Tuning a nanobody against a PorT family protein

The starting design is a 116-residue nanobody, and it has no settled place on its target: modelling finds no position for it with any confidence. The target is a PorT family protein from Candidatus Limisoma faecipullorum, possibly just one domain of it.

Target: MKKLFLLLATILSLQCAMAQNVAFFVKGGIGMSDWIGKESDELDPKFSYRIGAGLDIPIKGIWGFRTGLNMSSIGTKAHAATDEMTSAWDFEMSMKTTQIYLELPLMATASFDVTDNMRCTVGAGPYFAIGVGGKSKADVTWGDGTFESDKANTFGETDEDTESMLKRFDAGLGLDVNFEVKHLIFGLDTRFGLYKFYQDDFFDEIEKYKVYNFSTCVVVGYRF

Starting nanobody: QVQLQESGGGLVQPGGSLRLSCAASGDIFRSYTHGWYRQSPGKQRELVATIVKHGFPFHVYSVKGRFTISRENAKNAWYLQMNSLKPEDTGVYYCHAMDKRGRESWGQGTQVTVSS

Predicted starting complex, target first:
């Protein structure tokens, strides 16, 4: 009992000391995501969202540091169809991959007063992410009207015979362009993946397509 | 036009395994999906499995858990691993490719016979 209270009091004291120099915020947004790279033309953008909390730590002048914890839903879509839907082997297929990441941004920031009432903050730097959820789905409609669907976990094993298509780890560069009026934050948060997140568990041979995660969201947030 | 050639068919006992291979030649055709169809005696051709480029595989219910489609981009080839074969799996197996515009290519077919 007493040891737990001392631990909680110590943690609270550290938080209070850091609050003198740290600005806490929350942000959430919606946007678009895709996989970008060589031979990605057949992929279509997918709806994306992100939500998170962060800390802006002033360093010197306009310069600062941003970190936090974000959860994002990103992915891509694909669509394929035969020219006609008249034979039983004609088909229309749609595929959707949803990747849910937990993300740690580590960004340098520069902040400017644009007006007396508005501040602009530009953040740029690496991000690191780990896949924590999501489903990949394929739907097929045949020429005779029959419908079939298949679904699997985007990350981890789906059964003993298969591994997921994607690695859990991702990393890349982030760019936040945020405006702040009083306590209200709004802007764009963009992530450029640089890690090859695609596994070759569907192939015995090495050659993989080189695609990377991409997302951009319009965000709104609150500074405490 | 892409030309497709199947191999790996044959006669096998029930419960046995086969691995079908499809090799493509001619590369002016950018394949978007790669699949396997089969035609059983007295029936229409039906899908067995397909994979979208960059996507995960799709298997029809009757073969899910027994058959696995895979693709090898560097060799312009795809495969069907067939395990726990049943007499109902007997038929001619065709490989299939399609581009995003819907242009299709078919192989000549390879016979798979599951018989005791």
């Amino acid at each position: 009992m007493k040891k737990l209270f001392l631990l909680l009091a110590t943690i609270l004291s550290l938080q209070c000391a850091m609050a003198q120099n740290v600005a806490f915020f929350v942000k959430g947004g919606i946007g678009m995501s895709d996989w970008i790279g060589k031979e990605s033309d057949e992929l279509d953008p997918k709806f994306s969202y992100r939500i998170g909390a962060g800390l802006d730590i002033p360093i010197k002048g306009i310069w600062g540091f941003r970190t936090g914890l974000n959860m994002s839903s990103i992915g891509t879509k694909a669509h394929a169809a035969t020219d006609e839907m008249t034979s039983a082997w004609d088909f229309e297929m749609s595929m959707k991959t949803t990747q849910i990441y937990l993300e740690l941004p580590l960004m340098a920031t520069a902040s400017f007063d644009v007006t007396d009432n508005m501040r602009c903050t530009v953040g740029a730097g690496p991000y690191f992410a780990i896949g924590v959820g999501g489903k990949s789905k394929a739907d097929v409609t045949w020429g005779d009207g029959t419908f079939e669907s298949d679904k699997a976990n985007t990350f981890g094993e789906t059964d003993e015979d298969t591994e997921s298509m994607l690695k859990r780890f991702d990393a890349g560069l982030g760019l936040d362009v945020n405006f702040e009026v009083k306590h209200l934050i709004f802007g764009l948060d963009t992530r450029f993946g640089l890690y090859k997140f695609y596994q070759d568990d569907f192939f015995d041979e090495i050659e993989k397509y080189k695609v990377y995660n991409f997302s951009t969201c319009v965000v709104v947030g609150y500074r405490f | 036009q892409v030309q497709l050639q199947e191999s790996g068919g044959g006669l096998v006992q029930p419960g046995g395994s086969l691995r079908l291979s499809c090799a493509a030649s001619g590369d002016i055709f950018r394949s978007y999906t790669h699949g396997w169809y089969r035609q059983s005696p007295g029936k229409q051709r039906e899908l067995v499995a397909t994979i979208v480029k960059h996507g995960f595989p799709f298997h029809v219910y009757s073969v899910k858990g027994r058959f696995t489609i895979s693709r090898e981009n560097a060799k312009n080839a795809w495969y069907l691993q067939m395990n726990s074969l049943k007499p109902e799996d007997t038929g001619v197996y065709y490989c299939h490719a399609m581009d995003k515009r819907g242009r299709e290519s078919w192989g000549q077919g390879t016979q798979v016979t599951v018989s005791s």

Every structure and binding effect described here is predicted by computation, not measured. Residues are numbered sequentially along each chain, without an antibody numbering scheme. Each trial mutates the best nanobody so far, the incumbent, and is compared with it.

Trial 1 makes F56M and F58I in CDR2, and the pair is computed to be favorable. The nanobody now has a defined seat. Its Met56 lies against target Ser136, Lys137, Ala138, Asp150 and Lys151, while its Ile58 rests on Met93, Ala138, Asp139 and Val140. These are mostly strand residues, and aliphatic side chains may fit their surface more easily than two rigid rings. Both mutations carry forward.

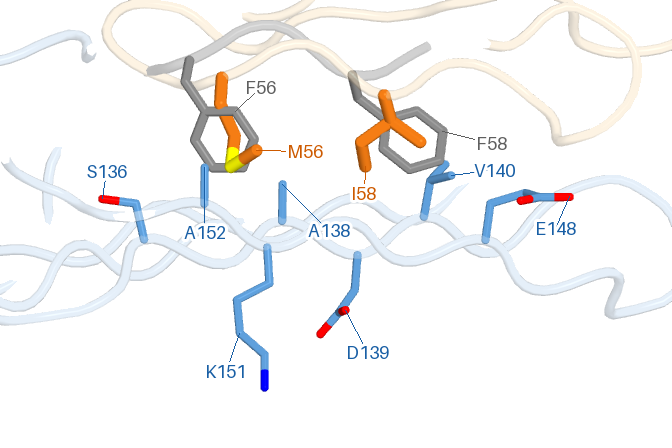
F56M and F58I near target Ser136, Ala138, Val140 and Lys151, with old side chains gray, new ones orange and target residues blue. These views use one predicted model apiece and draw its polar contacts as dashes; the text counts only contacts that most of the models share.

Trial 2 combines M56V in CDR2 with G102A in CDR3, and is inferior by the score. The model can no longer place the nanobody reliably. Valine may lack the reach that lets Met56 span target Ser136 to Ala138 and Lys151. Alternatively, alanine may restrict the loop where Gly102 grazes target Ala81, Thr82 and Asp83. The incumbent stays.

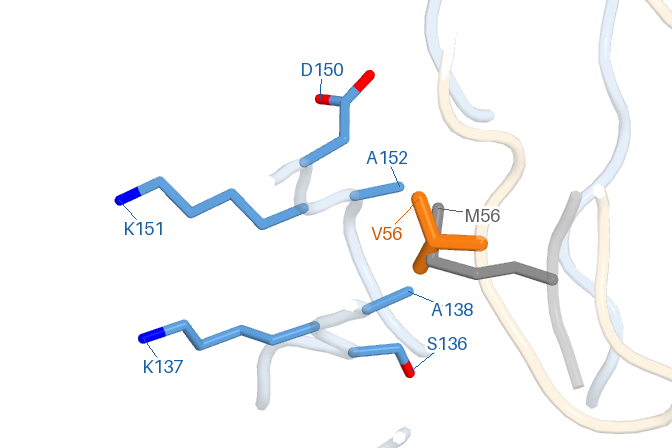
M56V beside target Ser136, Lys137, Ala138, Asp150 and Lys151.

P57N in CDR2 and M98L in CDR3 make up trial 3, which is computed to be unfavorable. Again the placement becomes uncertain. The incumbent's Pro57 only brushes target Asp150, but its Met98 covers Ala80, Ala81, Thr82 and Phe91. Leucine keeps the hydrophobicity, so the trouble could be its forked shape, or the loss of proline's constraint on the backbone.

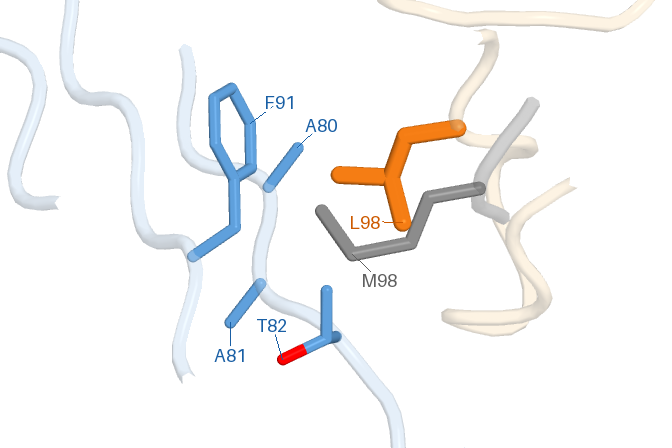
M98L with target Ala80, Ala81, Thr82 and Phe91.

Trial 4 brings V52M and H54S, both in CDR2, and is far inferior by the score. No dependable complex emerges. In the incumbent, Val52 sits against target Met93 and Met95, and His54 against Leu43 and Tyr209. Methionine might crowd the first site, while a small, polar serine might leave the second poorly covered. Both are dropped.

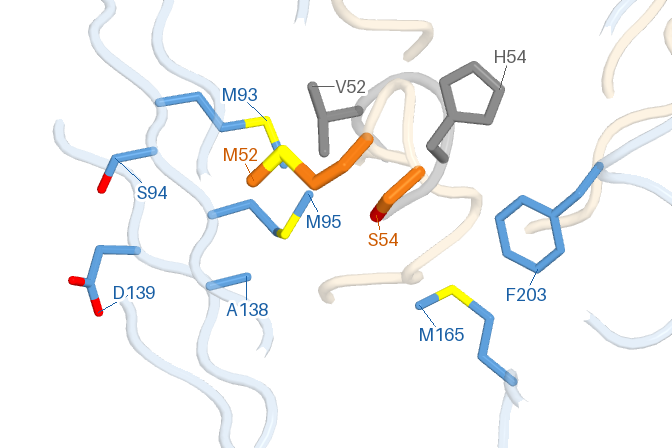
H54S and V52M laid onto the incumbent's pose, near target Met93, Met95, Ala138 and Met165.

In trial 5, F29R in CDR1 and M98I together are computed to be favorable. Phe29 had no consistent partner, whereas Arg29 forms salt bridges with target Glu39 and Glu207, a natural match for these acidic loops. Ile98 keeps Thr82 and Phe91 from methionine's wider footprint. Nearby, the nanobody's Thr33 gains target Phe91, and its Tyr32 trades hydrogen bonds to the backbone of Glu42 and His79 for one to that of Asp41. The charge pairing is an appealing explanation, though neither mutation is tested alone. Both join the incumbent.

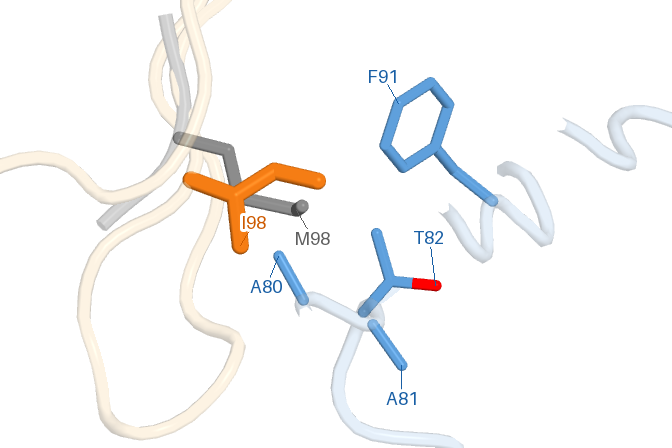
M98I among target Ala80, Ala81, Thr82 and Phe91.

Trial 6, P57Y with G102D, is computed to be strongly unfavorable. The binding position dissolves into uncertainty. The incumbent's Gly102 now makes a backbone-to-backbone hydrogen bond with target Asp83, and an aspartate here could both disturb that geometry and repel its neighbor. Tyrosine also adds considerable bulk where Pro57 only skims target Asp150 and Phe202.

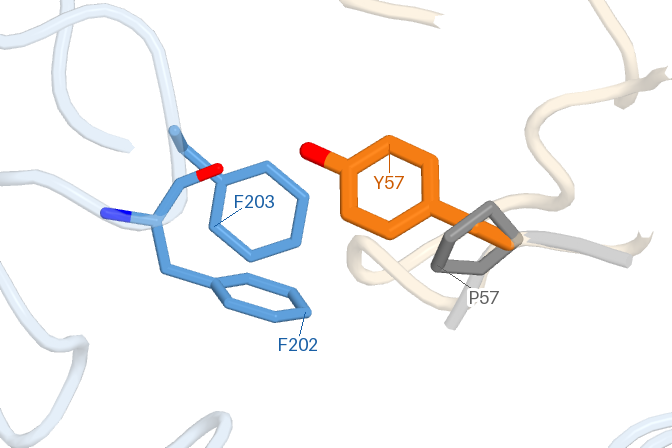
P57Y superimposed on the incumbent's pose, next to target Phe202 and Phe203.

Trial 7 pairs V52I with E104R in CDR3. By the score it is much inferior, and its docking is unresolved. Isoleucine adds just one carbon to Val52, which could matter if the fit against target Met93 and Met95 is tight. Arginine lengthens the side chain and reverses the charge where Glu104 lies against target Thr82 and Ser87. Either could be responsible.

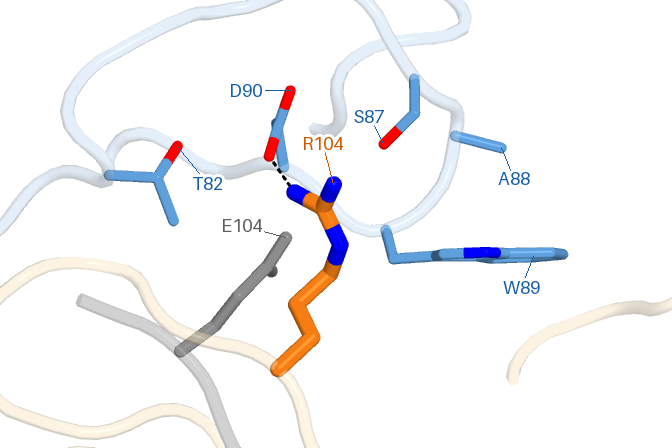
E104R near target Thr82, Ser87, Trp89 and Asp90.

With T33I in CDR1 and I58V, trial 8 is computed to be unfavorable. The complex stays defined, and Ile33 adds target Ala80 and Met93 to threonine's contact with Phe91. The shorter Val58 keeps target Ala138 and Val140 and picks up Glu148, but lets go of Met93 and Asp139. The nanobody's Arg29 also loses Glu207, and its Tyr32 loses Asp41. Extra hydrophobic contact at one position evidently does not guarantee a better design, and the incumbent stands.

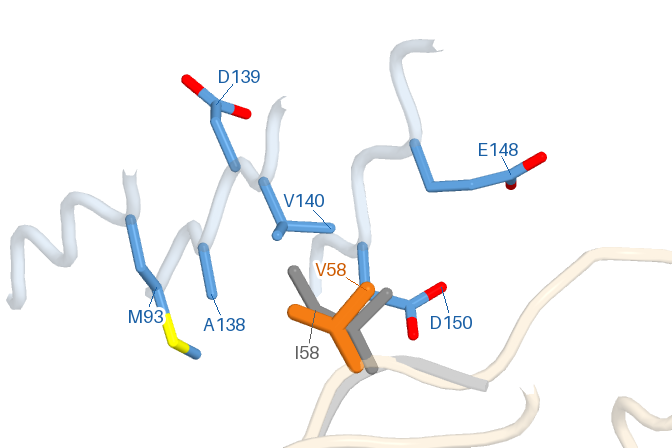
I58V with target Met93, Ala138, Asp139, Val140 and Glu148.

Trial 9 introduces P57R and G102N, and comes out far inferior by the score. The model offers no trustworthy arrangement. Asparagine is neutral, so charge repulsion from target Asp83 cannot be the cause this time. Glycine's backbone freedom may be what matters, or the long arginine may not fit where Pro57 lightly meets the target.

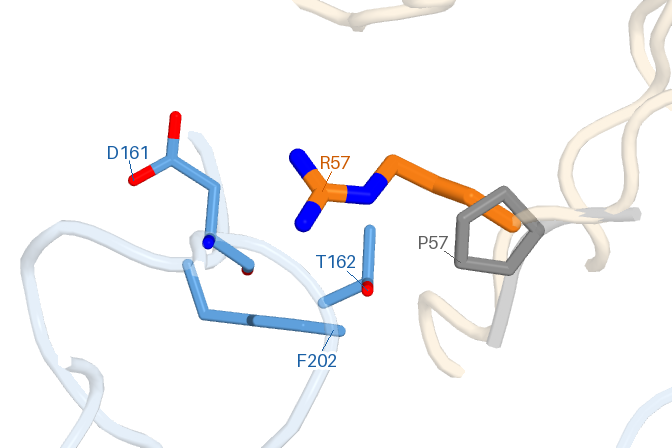
P57R overlaid on the incumbent's pose, near target Asp161, Thr162 and Phe202.

K53Y in CDR2 and R101Y in CDR3, in trial 10, are computed to be highly unfavorable. The nanobody loses its defined seat. The incumbent's Lys53 forms salt bridges with target Asp41 and Glu42, hydrogen bonds to the backbone of Glu39, and also engages Tyr209. Arg101 merely grazes target Asp83. Losing the lysine looks the likelier cause, although both mutations remove positive charge near acidic residues.

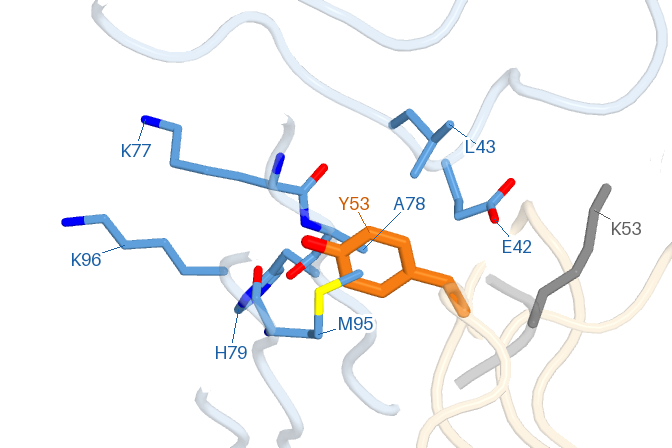
K53Y laid onto the incumbent's pose, with target Glu42, Leu43, Ala78 and Met95.

Trial 11 tests P57M with G102H and is also inferior by the score, by a wide margin. With no reliable complex, there are no new contacts to read. Gly102, whose backbone bonds to target Asp83, has now been replaced four ways, each time with loss of a defined position. That suggests a need for glycine, but three of those variants also put a larger residue at nanobody position 57.

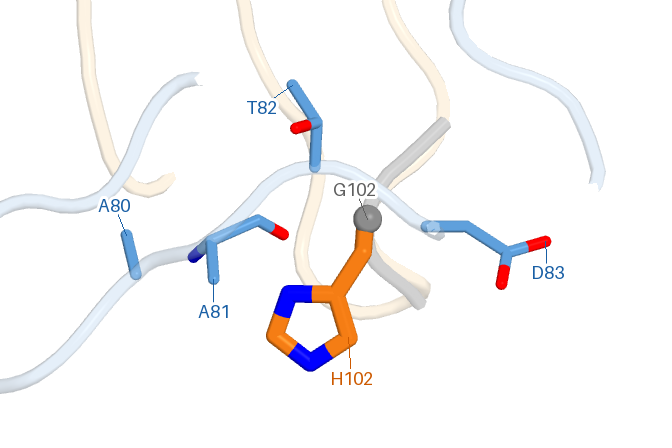
G102H superimposed on the incumbent's pose, beside target Ala80, Ala81, Thr82 and Asp83.

Trial 12 makes Y32L in CDR1 and P57A, a combination computed to be favorable. Leu32 gives up tyrosine's hydrogen bond to the backbone of target Asp41, keeps Glu42, and moves from Ala80 to Ala78 and Met93, nonpolar partners that suit it. The nanobody's Lys53 now bonds to that Asp41 backbone, and its Val52 gains Ala138, although Arg29 loses Glu207. Ala57 still only skims target Asp150, so proline is dispensable here, at least alongside Leu32. This becomes the incumbent.

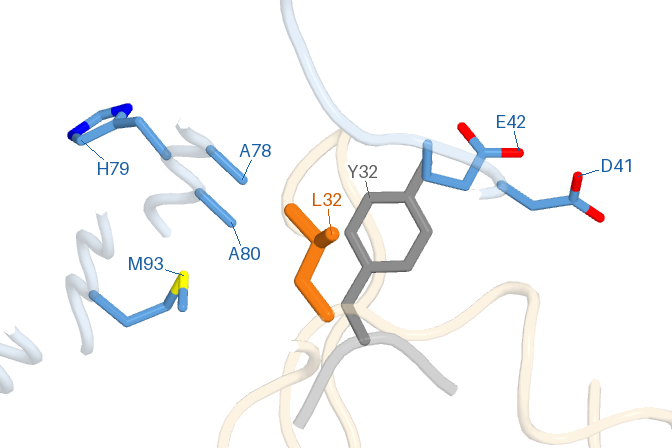
Y32L among target Asp41, Glu42, Ala78, Ala80 and Met93.

In trial 13, R29Y and the CDR3 mutation D99S prove far inferior by the score. Tyr29 lies against target Glu39 and Tyr209, but cannot make arginine's salt bridge to Glu39. The nanobody's Lys53 also loses Ser40, Leu43 and its bond to the Asp41 backbone. Position 99 hardly meets target Ala80 before or after. A looser hold on the acidic loop is the plausible cost, even though Arg29's awkward closeness to target Lys38 is gone.

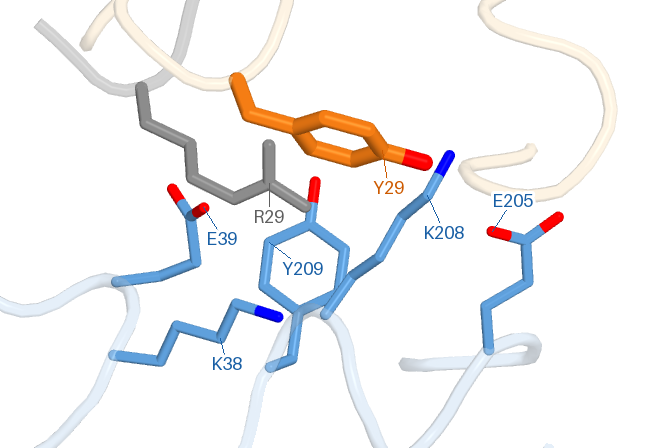
R29Y near target Lys38, Glu39, Glu205 and Tyr209.

Trial 14 changes CDR3 twice, with R101F and E104R, and is computed to be very unfavorable. The placement is once more uncertain. Arg101 has only a glancing contact with target Ala81, while Glu104 rests on Thr82 and hydrogen bonds to Ser87. Both variants carrying E104R fare badly, but so do both with an aromatic residue at 101, leaving the blame unsettled.

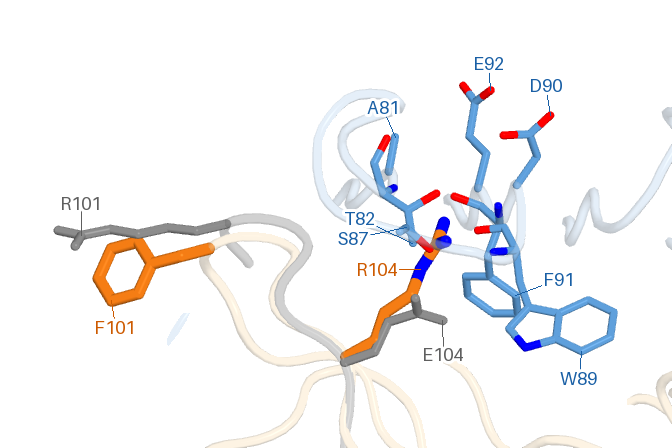
E104R and R101F overlaid on the incumbent's pose, near target Ala81, Thr82, Ser87 and Trp89.

T50V and H54V, both in CDR2, make trial 15 superior by the score. Position 50 stays at the fringe of target Val140. His54 had contacted target Trp35, Met95 and Met165 and bonded to the backbone of Lys137. Val54 instead nestles among Trp35, Leu43 and Met95, keeping the hydrogen bond from its own backbone to Tyr198. A compact nonpolar group seems well suited to this hydrophobic cluster. The nanobody's Met56 also shifts from target Asp150 and Lys151 toward Met95, and its Leu47 gains Phe147. Both mutations are kept.

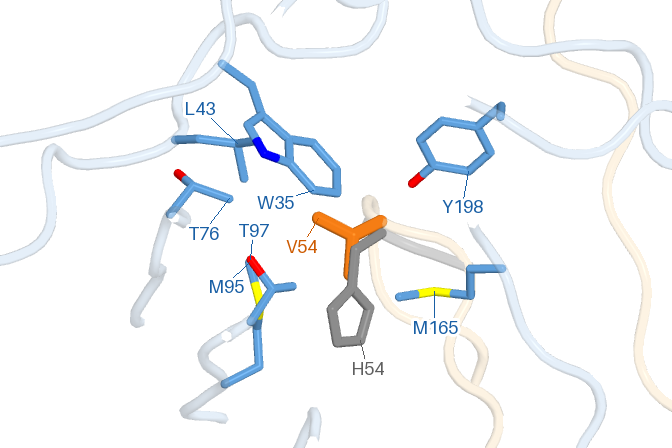
H54V surrounded by target Trp35, Leu43, Met95, Met165 and Tyr198.

Trial 16 applies V54Y and I58F, which are computed to be strongly unfavorable. The nanobody shifts on the target. Tyr54 keeps target Trp35 and Leu43 and reaches Tyr209 and the Glu39 backbone, but leaves Met95. Phe58 retains target Phe147, Glu148 and Ser149 while losing the stretch from Ala138 to Val140, and the nanobody's Val52 loses Ala138 too. The larger rings may be prying CDR2 off the strands.

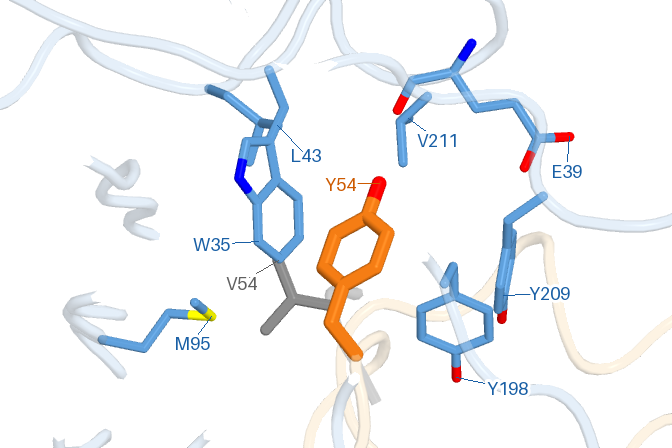
V54Y with target Trp35, Glu39, Leu43, Met95, Tyr198 and Tyr209.

Trial 17, K53N with I98L, is much inferior by the score. Asn53 hydrogen bonds to target Tyr209 but abandons lysine's contacts with Ser40, Asp41 and Leu43. Leu98 keeps isoleucine's partners, target Ala81, Thr82 and Phe91, and adds Ala80. The lost grip on the acidic loop is the more visible explanation, though leucine at 98 also appeared in the unfavorable trial 3. Neither mutation is kept.

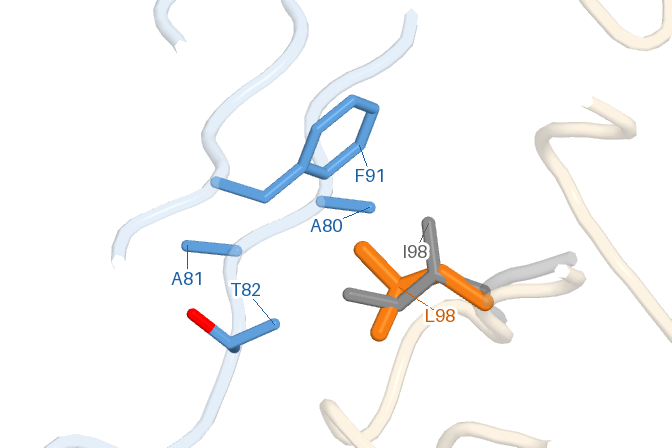
I98L against target Ala80, Ala81, Thr82 and Phe91.

The best design overall is the one from trial 15, carrying F29R, Y32L, T50V, H54V, F56M, P57A, F58I and M98I. It is far superior to the start by the score, and its interface is predicted with confidence.

Final nanobody: QVQLQESGGGLVQPGGSLRLSCAASGDIRRSLTHGWYRQSPGKQRELVAVIVKVGMAIHVYSVKGRFTISRENAKNAWYLQMNSLKPEDTGVYYCHAIDKRGRESWGQGTQVTVSS

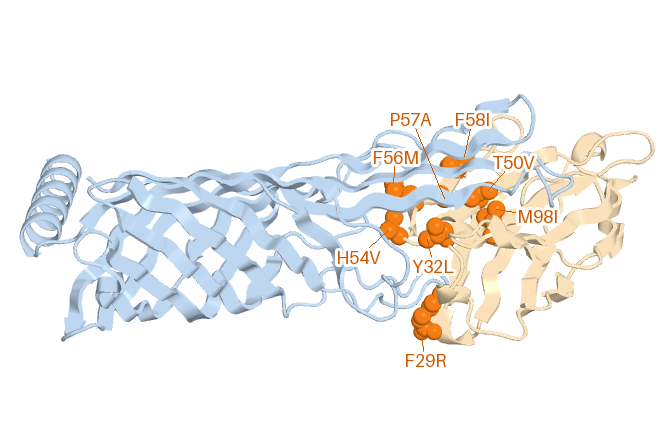
The whole final complex, with the target pale blue, the nanobody pale orange and side chains that differ from the start as orange spheres.

On the target's strands, the predictions favor aliphatic side chains of the right size. Nanobody Val54 fits among target Trp35, Leu43 and Met95, while Val52, Met56 and Ile58 cover Met93, Met95 and the stretch from Ser136 to Val140. Nanobody Leu32, Thr33 and Ile98 meet the patch around target Ala78, Ala80, Phe91 and Met93. The unmutated framework contributes too, with Tyr37, Arg45, Leu47 and Trp106 set against the target's Trp89, Trp142 and Phe147.

At the acidic loop from target Glu39 to Asp44, they favor long, positive side chains: nanobody Arg29 and Lys53, with Lys100 pairing with Asp44. Beside the target loop from Thr82 to Ser87, they favor leaving the nanobody's Arg101, Gly102 and Glu104 alone.

They argue against aromatic rings at nanobody positions 29, 53, 54 and 58, enlarging Val52, shortening Met56 or Ile58, bulk at 57, and leucine at 98. Since every mutation came with a partner, these are inferences from pairs, and whether any of these designs binds remains unknown.